The target is a cysteine-rich CPCC domain-containing protein.

Target sequence: MKYTCIICGYKTLDGRYDWDICPICFWEDDVLYDGQDSDSPANGGLNISQAQANFMIFGACCLKDRGSVRAPTSQDEKDPDWQPLAEALRLLEEET

Starting nanobody, numbered sequentially along the chain: EVQLVESGGGLVQAGGSLRLSCVASGITIEGNSLAWYRQPPGNERDWVATIVLKVIAEADSVKGRFTVSRDNAKNTLYLQMNSLEPEDTATYYCWDRTNAIWGQGTLVTVSS

Backbone model:
């Protein structure tokens, strides 16, 4: 049984809140996720919302991890109930 | 029901240009997170460029040479590729993150 990565929405994790690393986005899963934004110490203090926005932009939770990730394929299962946080979408609406 | 279809790939000499298209059907792409990825021979898919809401971003290896854009009226995502190099040889895929759908890919071969 695979658990949903809260950053990319793919069912890639062997467990939750056990510091498992998602192979698609390279998120280290150190947060008890309750649907609210929070910081992740294992990912350098990165907010869940910012990590989700990063994945939507360059395919990894952090820019420094782009070389460690793999793109999802048709063999990867995306959780149909997963959605990004509203704050992640707001970050994508800001001009640089 | 939902499909993305890439086109515009082919054989081109180094220094040349190509414009790739990705036509969506069964959905409206306006507002979606849309990206181009490429898979060089013998390698995994790698991110090329993204357009999502007000954000346009390109990988460092293609910055200044490739431009991503979309035409919402034609429900189409584009990748303009200029100053092509042999290292750009790959199968190019479009990806709609909002619907989690990949296209089938279009092959680009850059010869020296």
């Amino acid at each position: 049984m695979k658990y949903t990565c809260i950053i990319c929405g793919y069912k890639t994790l062997d467990g939750r809140y056990d510091w498992d690393i998602c192979p698609i986005c390279f998120w280290e899963d150190d947060v008890l996720y309750d649907g609210q934004d929070s910081d992740s110490p294992a990912n350098g203090g990165l907010n869940i919302s910012q990590a989700q926005a990063n994945f939507m932009i360059f395919g990894a939770c952090c820019l420094k991890d782009r070389g460690s990730v793999r793109a999802p394929t048709s063999q990867d299962e995306k959780d149909p109930d997963w959605q990004p946080l509203a704050e992640a979408l707001r970050l994508l609406e800001e001009e640089t | 029901e939902v499909q993305l279809v890439e086109s515009g790939g082919g054989l081109v000499q180094a220094g040349g240009s190509l414009r790739l298209s990705c036509v969506a059907s069964g959905i409206t792409i306006e507002g979606n997170s849309l990206a181009w990825y490429r898979q060089p021979p013998g390698n995994e898919r790698d991110w090329v460029a993204t357009i999502v809401l007000k954000v346009i971003a390109e990988a460092d290896s293609v910055k200044g040479r490739f431009t991503v854009s979309r035409d919402n009226a034609k429900n189409t995502l584009y990748l303009q590729m200029n100053s092509l190099e042999p290292e750009d040889t790959a199968t190019y895929y479009c990806w709609d993150r909002t619907n989690a759908i990949w296209g089938q890919g279009t092959l680009v071969t850059v010869s020296s």

All structures here are computer models, and every effect on binding is predicted from them rather than measured.

Step 1 makes L53P in CDR2 of the starting design, which serves as the first reference. Binder L53 lies against the target's helical residues L92 and E93. Predicted affinity is diminished versus the reference. The variant cannot be placed on the target with confidence, so its contacts are unknown. Proline offers less nonpolar reach than leucine and restricts the backbone, and either could spoil the loop's fit to the helix.

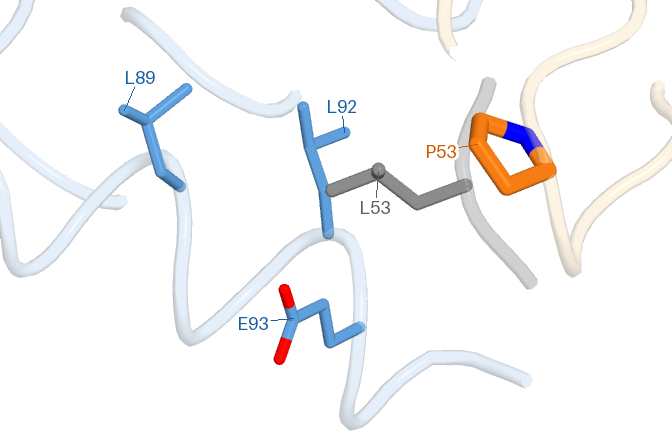
L53P beside target L89, L92 and E93, with the old side chain gray, the new one orange and the target's residues blue. The close-ups each come from a single predicted structure, whose polar contacts are dashed; only those that persist from model to model count as bonds in the text.

Step 2 makes V52I, at a CDR2 valine that rests against target L92. Modelled against the target, the variant shows a loss in affinity. No reliable bound arrangement emerges. Isoleucine keeps the branched, nonpolar character and adds only a carbon, which suggests that there is little spare room here.

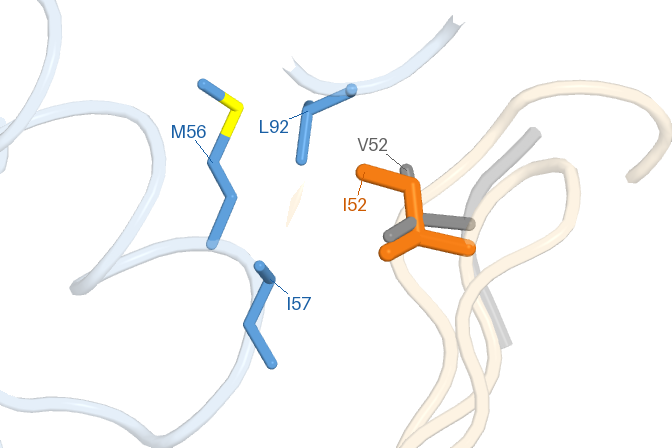
V52I with target M56, I57 and L92.

Step 3, V52L, replaces the same valine next to target L92. The predicted outcome for engagement of the target is a loss. The complex is again too uncertain to yield contacts. Moving the branch farther from the backbone does not rescue the larger side chain, so size seems a likelier problem than branching.

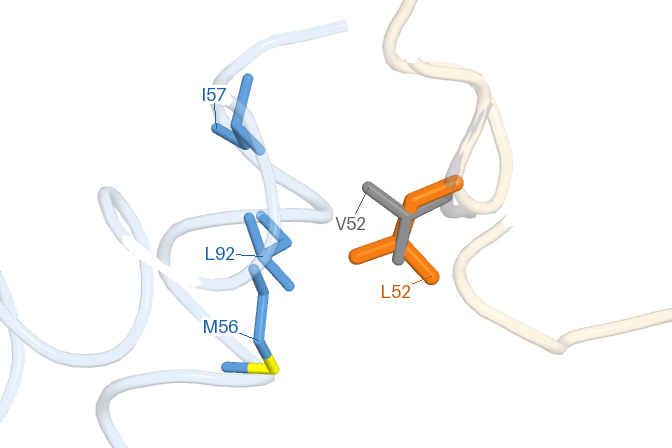
V52L with target M56, I57 and L92.

Step 4 makes L53E, returning to the binder leucine that meets target L92 and E93. The expected effect is that binding gets weaker. The model settles on no clear placement. A glutamate would plausibly give up nonpolar contact with L92 while bringing a negative charge close to E93.

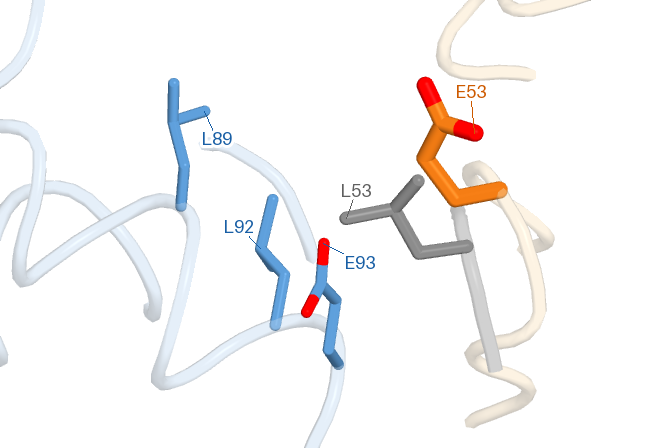
L53E near target L89, L92 and E93.

Step 5 makes K54R in CDR2, where the lysine lies along target E93. The substitution is predicted to reduce affinity for the target. There is no dependable structure from which to read the arginine's contacts. Since the positive charge is kept, lysine's slimmer, flexible shape may matter as well.

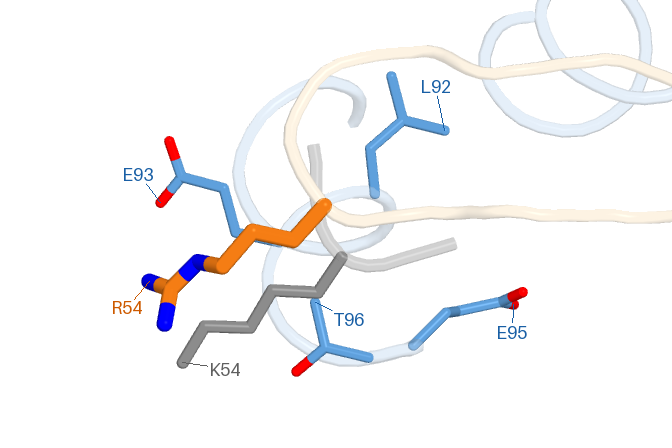
K54R with target L92, E93, E95 and T96.

Step 6 makes A59I, at a CDR2 alanine that only grazes target R66. Predicted affinity is improved over the reference. The isoleucine sits against R66, and elsewhere binder K54 gains a backbone-to-backbone hydrogen bond with target L92. A larger nonpolar side chain may cover the hydrocarbon stem of the arginine, or help seat CDR2 as a whole. A59I is carried forward in the new reference.

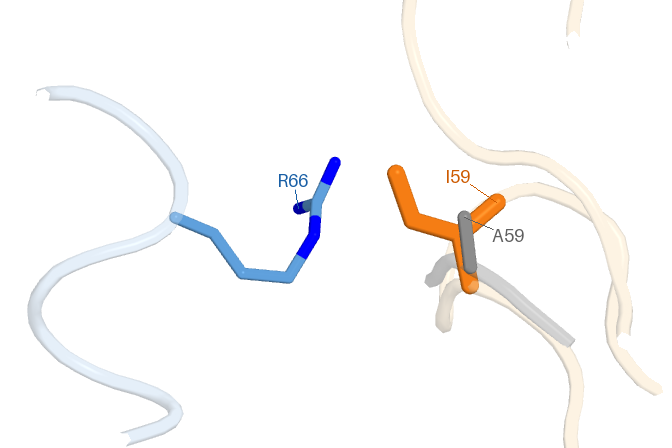
A59I beside target R66.

Step 7, I59P, replaces the new isoleucine that contacts target R66. Modelled against the target, the variant shows essentially no change in affinity. Proline makes only marginal contact with R66, so close packing there is unlikely to be the whole benefit of isoleucine. A nonpolar residue somewhat larger than alanine may be enough. The reference keeps I59.

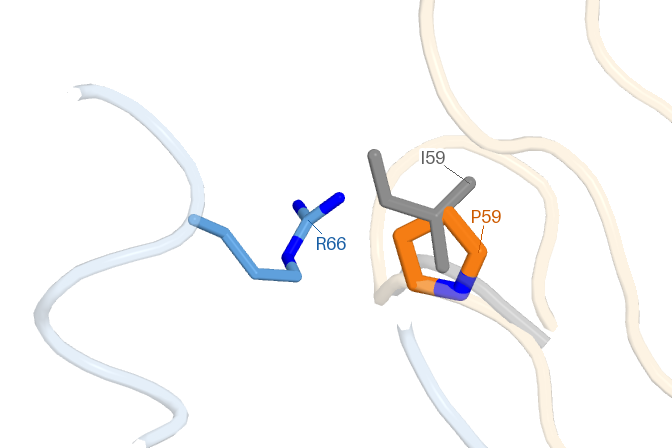
I59P beside target R66.

Step 8 makes K54Y. In the reference, this lysine touches target E93 and shares a backbone hydrogen bond with target L92. The predicted outcome for target engagement is a large loss. The variant has no trustworthy binding geometry. Tyrosine removes a positive charge next to an acidic stretch of the target, and its rigid ring may also fit poorly at the end of the helix.

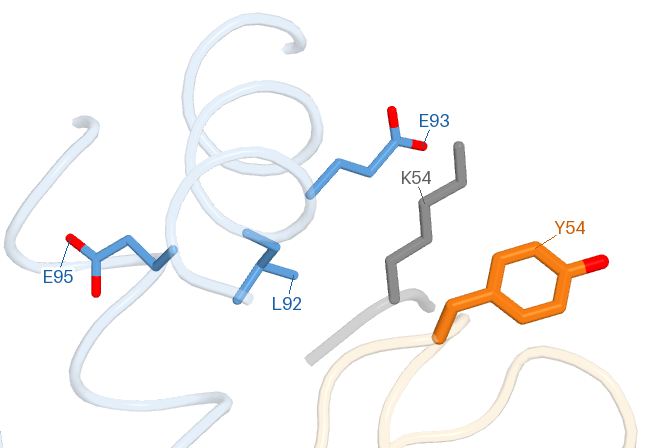
K54Y with target L92, E93 and E95.

Step 9 makes R97K in CDR3. The arginine lies against target F55 and M56 and hydrogen bonds to their backbones, while its own backbone bonds to target K78. Binding is expected to get weaker. Where the lysine would sit is unresolved. It keeps the charge, but probably cannot reproduce the reach and spread of hydrogen bond donors in arginine's flat guanidinium group.

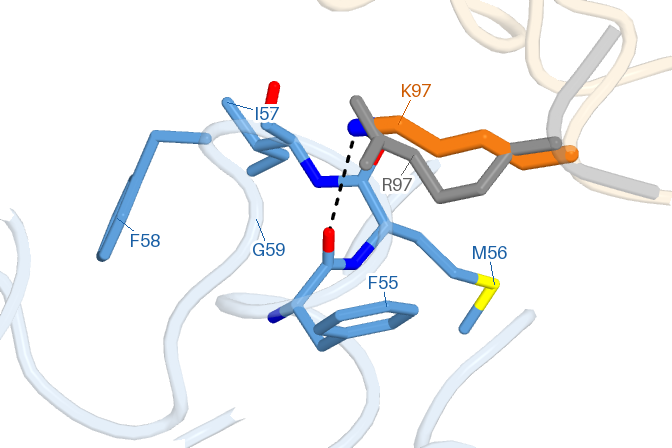
R97K with target F55, M56, I57, F58 and G59.

Step 10, K54D, changes the binder lysine that flanks target E93 and bonds through its backbone to target L92. The substitution greatly reduces predicted affinity. No convincing complex forms in the model. A short, negative side chain near target E93 and E95 would likely be repelled. Together with arginine and tyrosine, this suggests that both charge and shape count at this position.

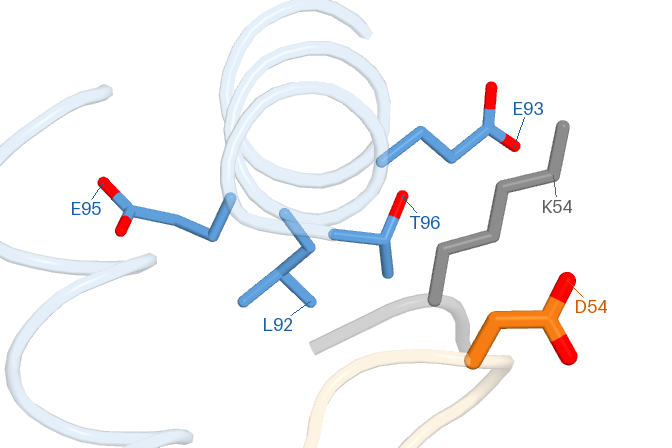
K54D with target L92, E93, E95 and T96.

Step 11 makes W95V in CDR3, where the tryptophan leans on P72 in a target loop. Predicted affinity is greatly improved over the reference. The valine itself has no consistent contact with the target. Elsewhere, binder S33 gains packing against target M56, and binder V52 against target I57. Binder R97 gains a backbone hydrogen bond to target Y10 and loses its packing against M56. The bulky tryptophan may have kept the surrounding loops from settling onto the target, at a cost greater than its own contact was worth. W95V joins A59I in the reference.

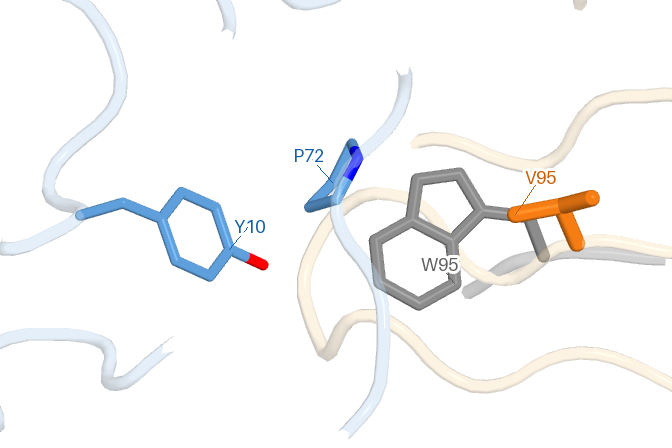
W95V with target Y10 and P72.

Step 12 makes I59Q. In the current reference, the isoleucine only brushes target R66. Modelled against the target, the variant shows a loss in affinity. Glutamine touches R66 just as lightly, so the contacts do not explain the difference. A preference for moderate nonpolar bulk would fit all the residues seen at this position.

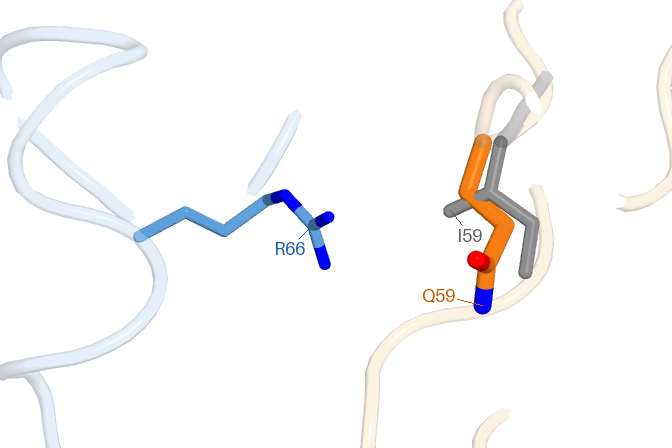
I59Q beside target R66.

Step 13 makes A100K in CDR3. The alanine nestles among target Y10, P72 and T73, and its backbone hydrogen bonds to Y10. The computed outcome for engagement of the target is a large loss. The variant's position on the target is uncertain. A site that suits a methyl group probably has no room for a long, charged chain, and nearby target K78 could add repulsion.

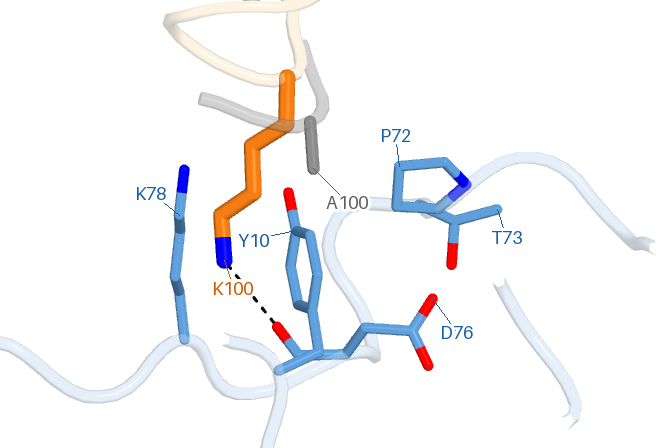
A100K with target Y10, P72, T73, D76 and K78.

Step 14 makes V52W, at the binder valine that now touches both I57 and L92 of the target. The expected effect is that binding gets much weaker. No credible bound structure results. The loss exceeds those predicted for isoleucine and leucine in the starting design, as would be expected if the space between these two helical residues is tight.

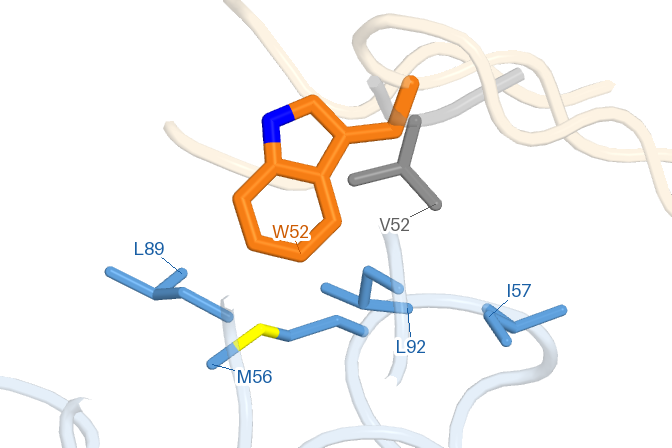
V52W with target M56, I57, L89 and L92.

Step 15 makes T50L in CDR2. The threonine contacts target I57 and hydrogen bonds to its backbone. The substitution is predicted to reduce affinity sharply. Leucine's contacts cannot be assigned with confidence. It has no hydroxyl and takes up more space, so it likely forfeits the hydrogen bond and crowds the target backbone.

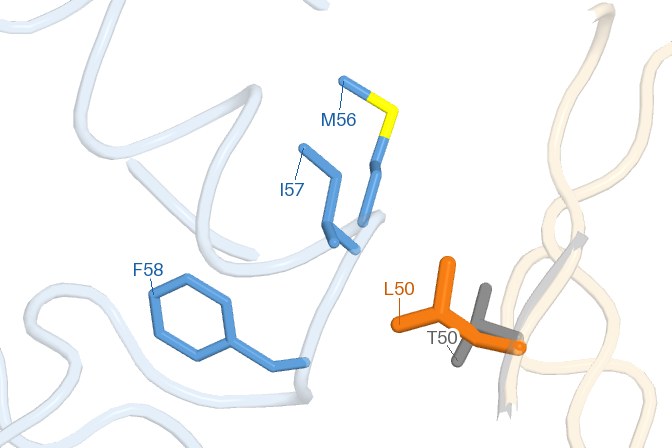
T50L, overlaid on the earlier design's pose, with target M56, I57 and F58.

Step 16, T50F, replaces the same threonine, with its packing and hydrogen bond to target I57. Predicted affinity is greatly diminished versus the reference. This variant also lacks a well-defined placement. An aromatic ring serves no better than an aliphatic chain, which points to a need for a small hydrogen bond donor, although neither substitution separates added bulk from loss of the hydroxyl.

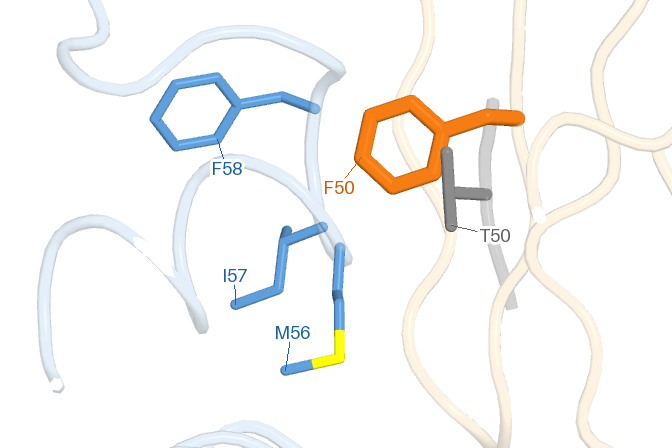
T50F with target M56, I57 and F58.

The best design overall is A59I/W95V. Its predicted binding is far better than that of the starting nanobody, and its interface is modelled with moderate confidence.

Final sequence: EVQLVESGGGLVQAGGSLRLSCVASGITIEGNSLAWYRQPPGNERDWVATIVLKVIAEIDSVKGRFTVSRDNAKNTLYLQMNSLEPEDTATYYCVDRTNAIWGQGTLVTVSS

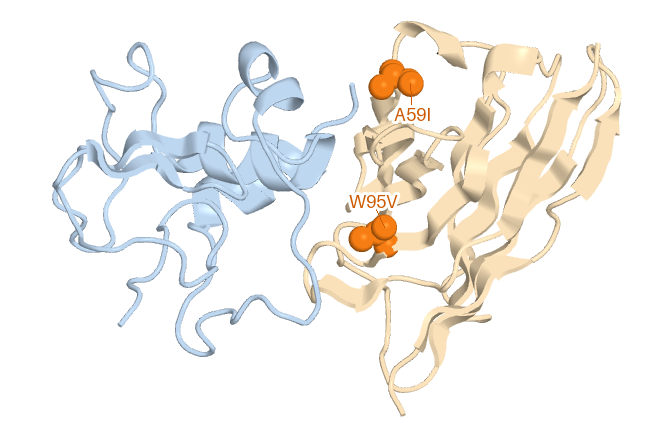
The whole final complex, with the target pale blue, the binder pale orange and the side chains changed by A59I/W95V as orange spheres.

The predictions favor a binder that hydrogen bonds to the target backbone at M56 and I57 and fits compact nonpolar side chains around target I57 and L92. Binder S33, T50 and R97 supply those hydrogen bonds, with threonine preferred over large nonpolar residues at 50 and arginine over lysine at 97. Binder V52, L53 and V55 supply the nonpolar surface, with valine favored at 52 and leucine at 53. Beside them, lysine at 54 best suits the target's acidic E93 and E95.

In CDR3, the models favor a small residue at 100, against target Y10, P72 and T73, and valine over tryptophan at binder position 95, even without a direct contact. Binder position 59, near target R66, does best with isoleucine or proline. The framework adds contacts that no step tests: binder D46 forms a salt bridge with target R66, binder W47 meets target F58 and R66, and binder Y37 and W102 lie against target A71, with W102 also bonding to the backbone of target P72.

On the binder, the predictions argue against added bulk at 50 or 52, a long charged chain at 100, proline or glutamate at 53, glutamine at 59, and replacing K54, especially with an acidic or aromatic residue.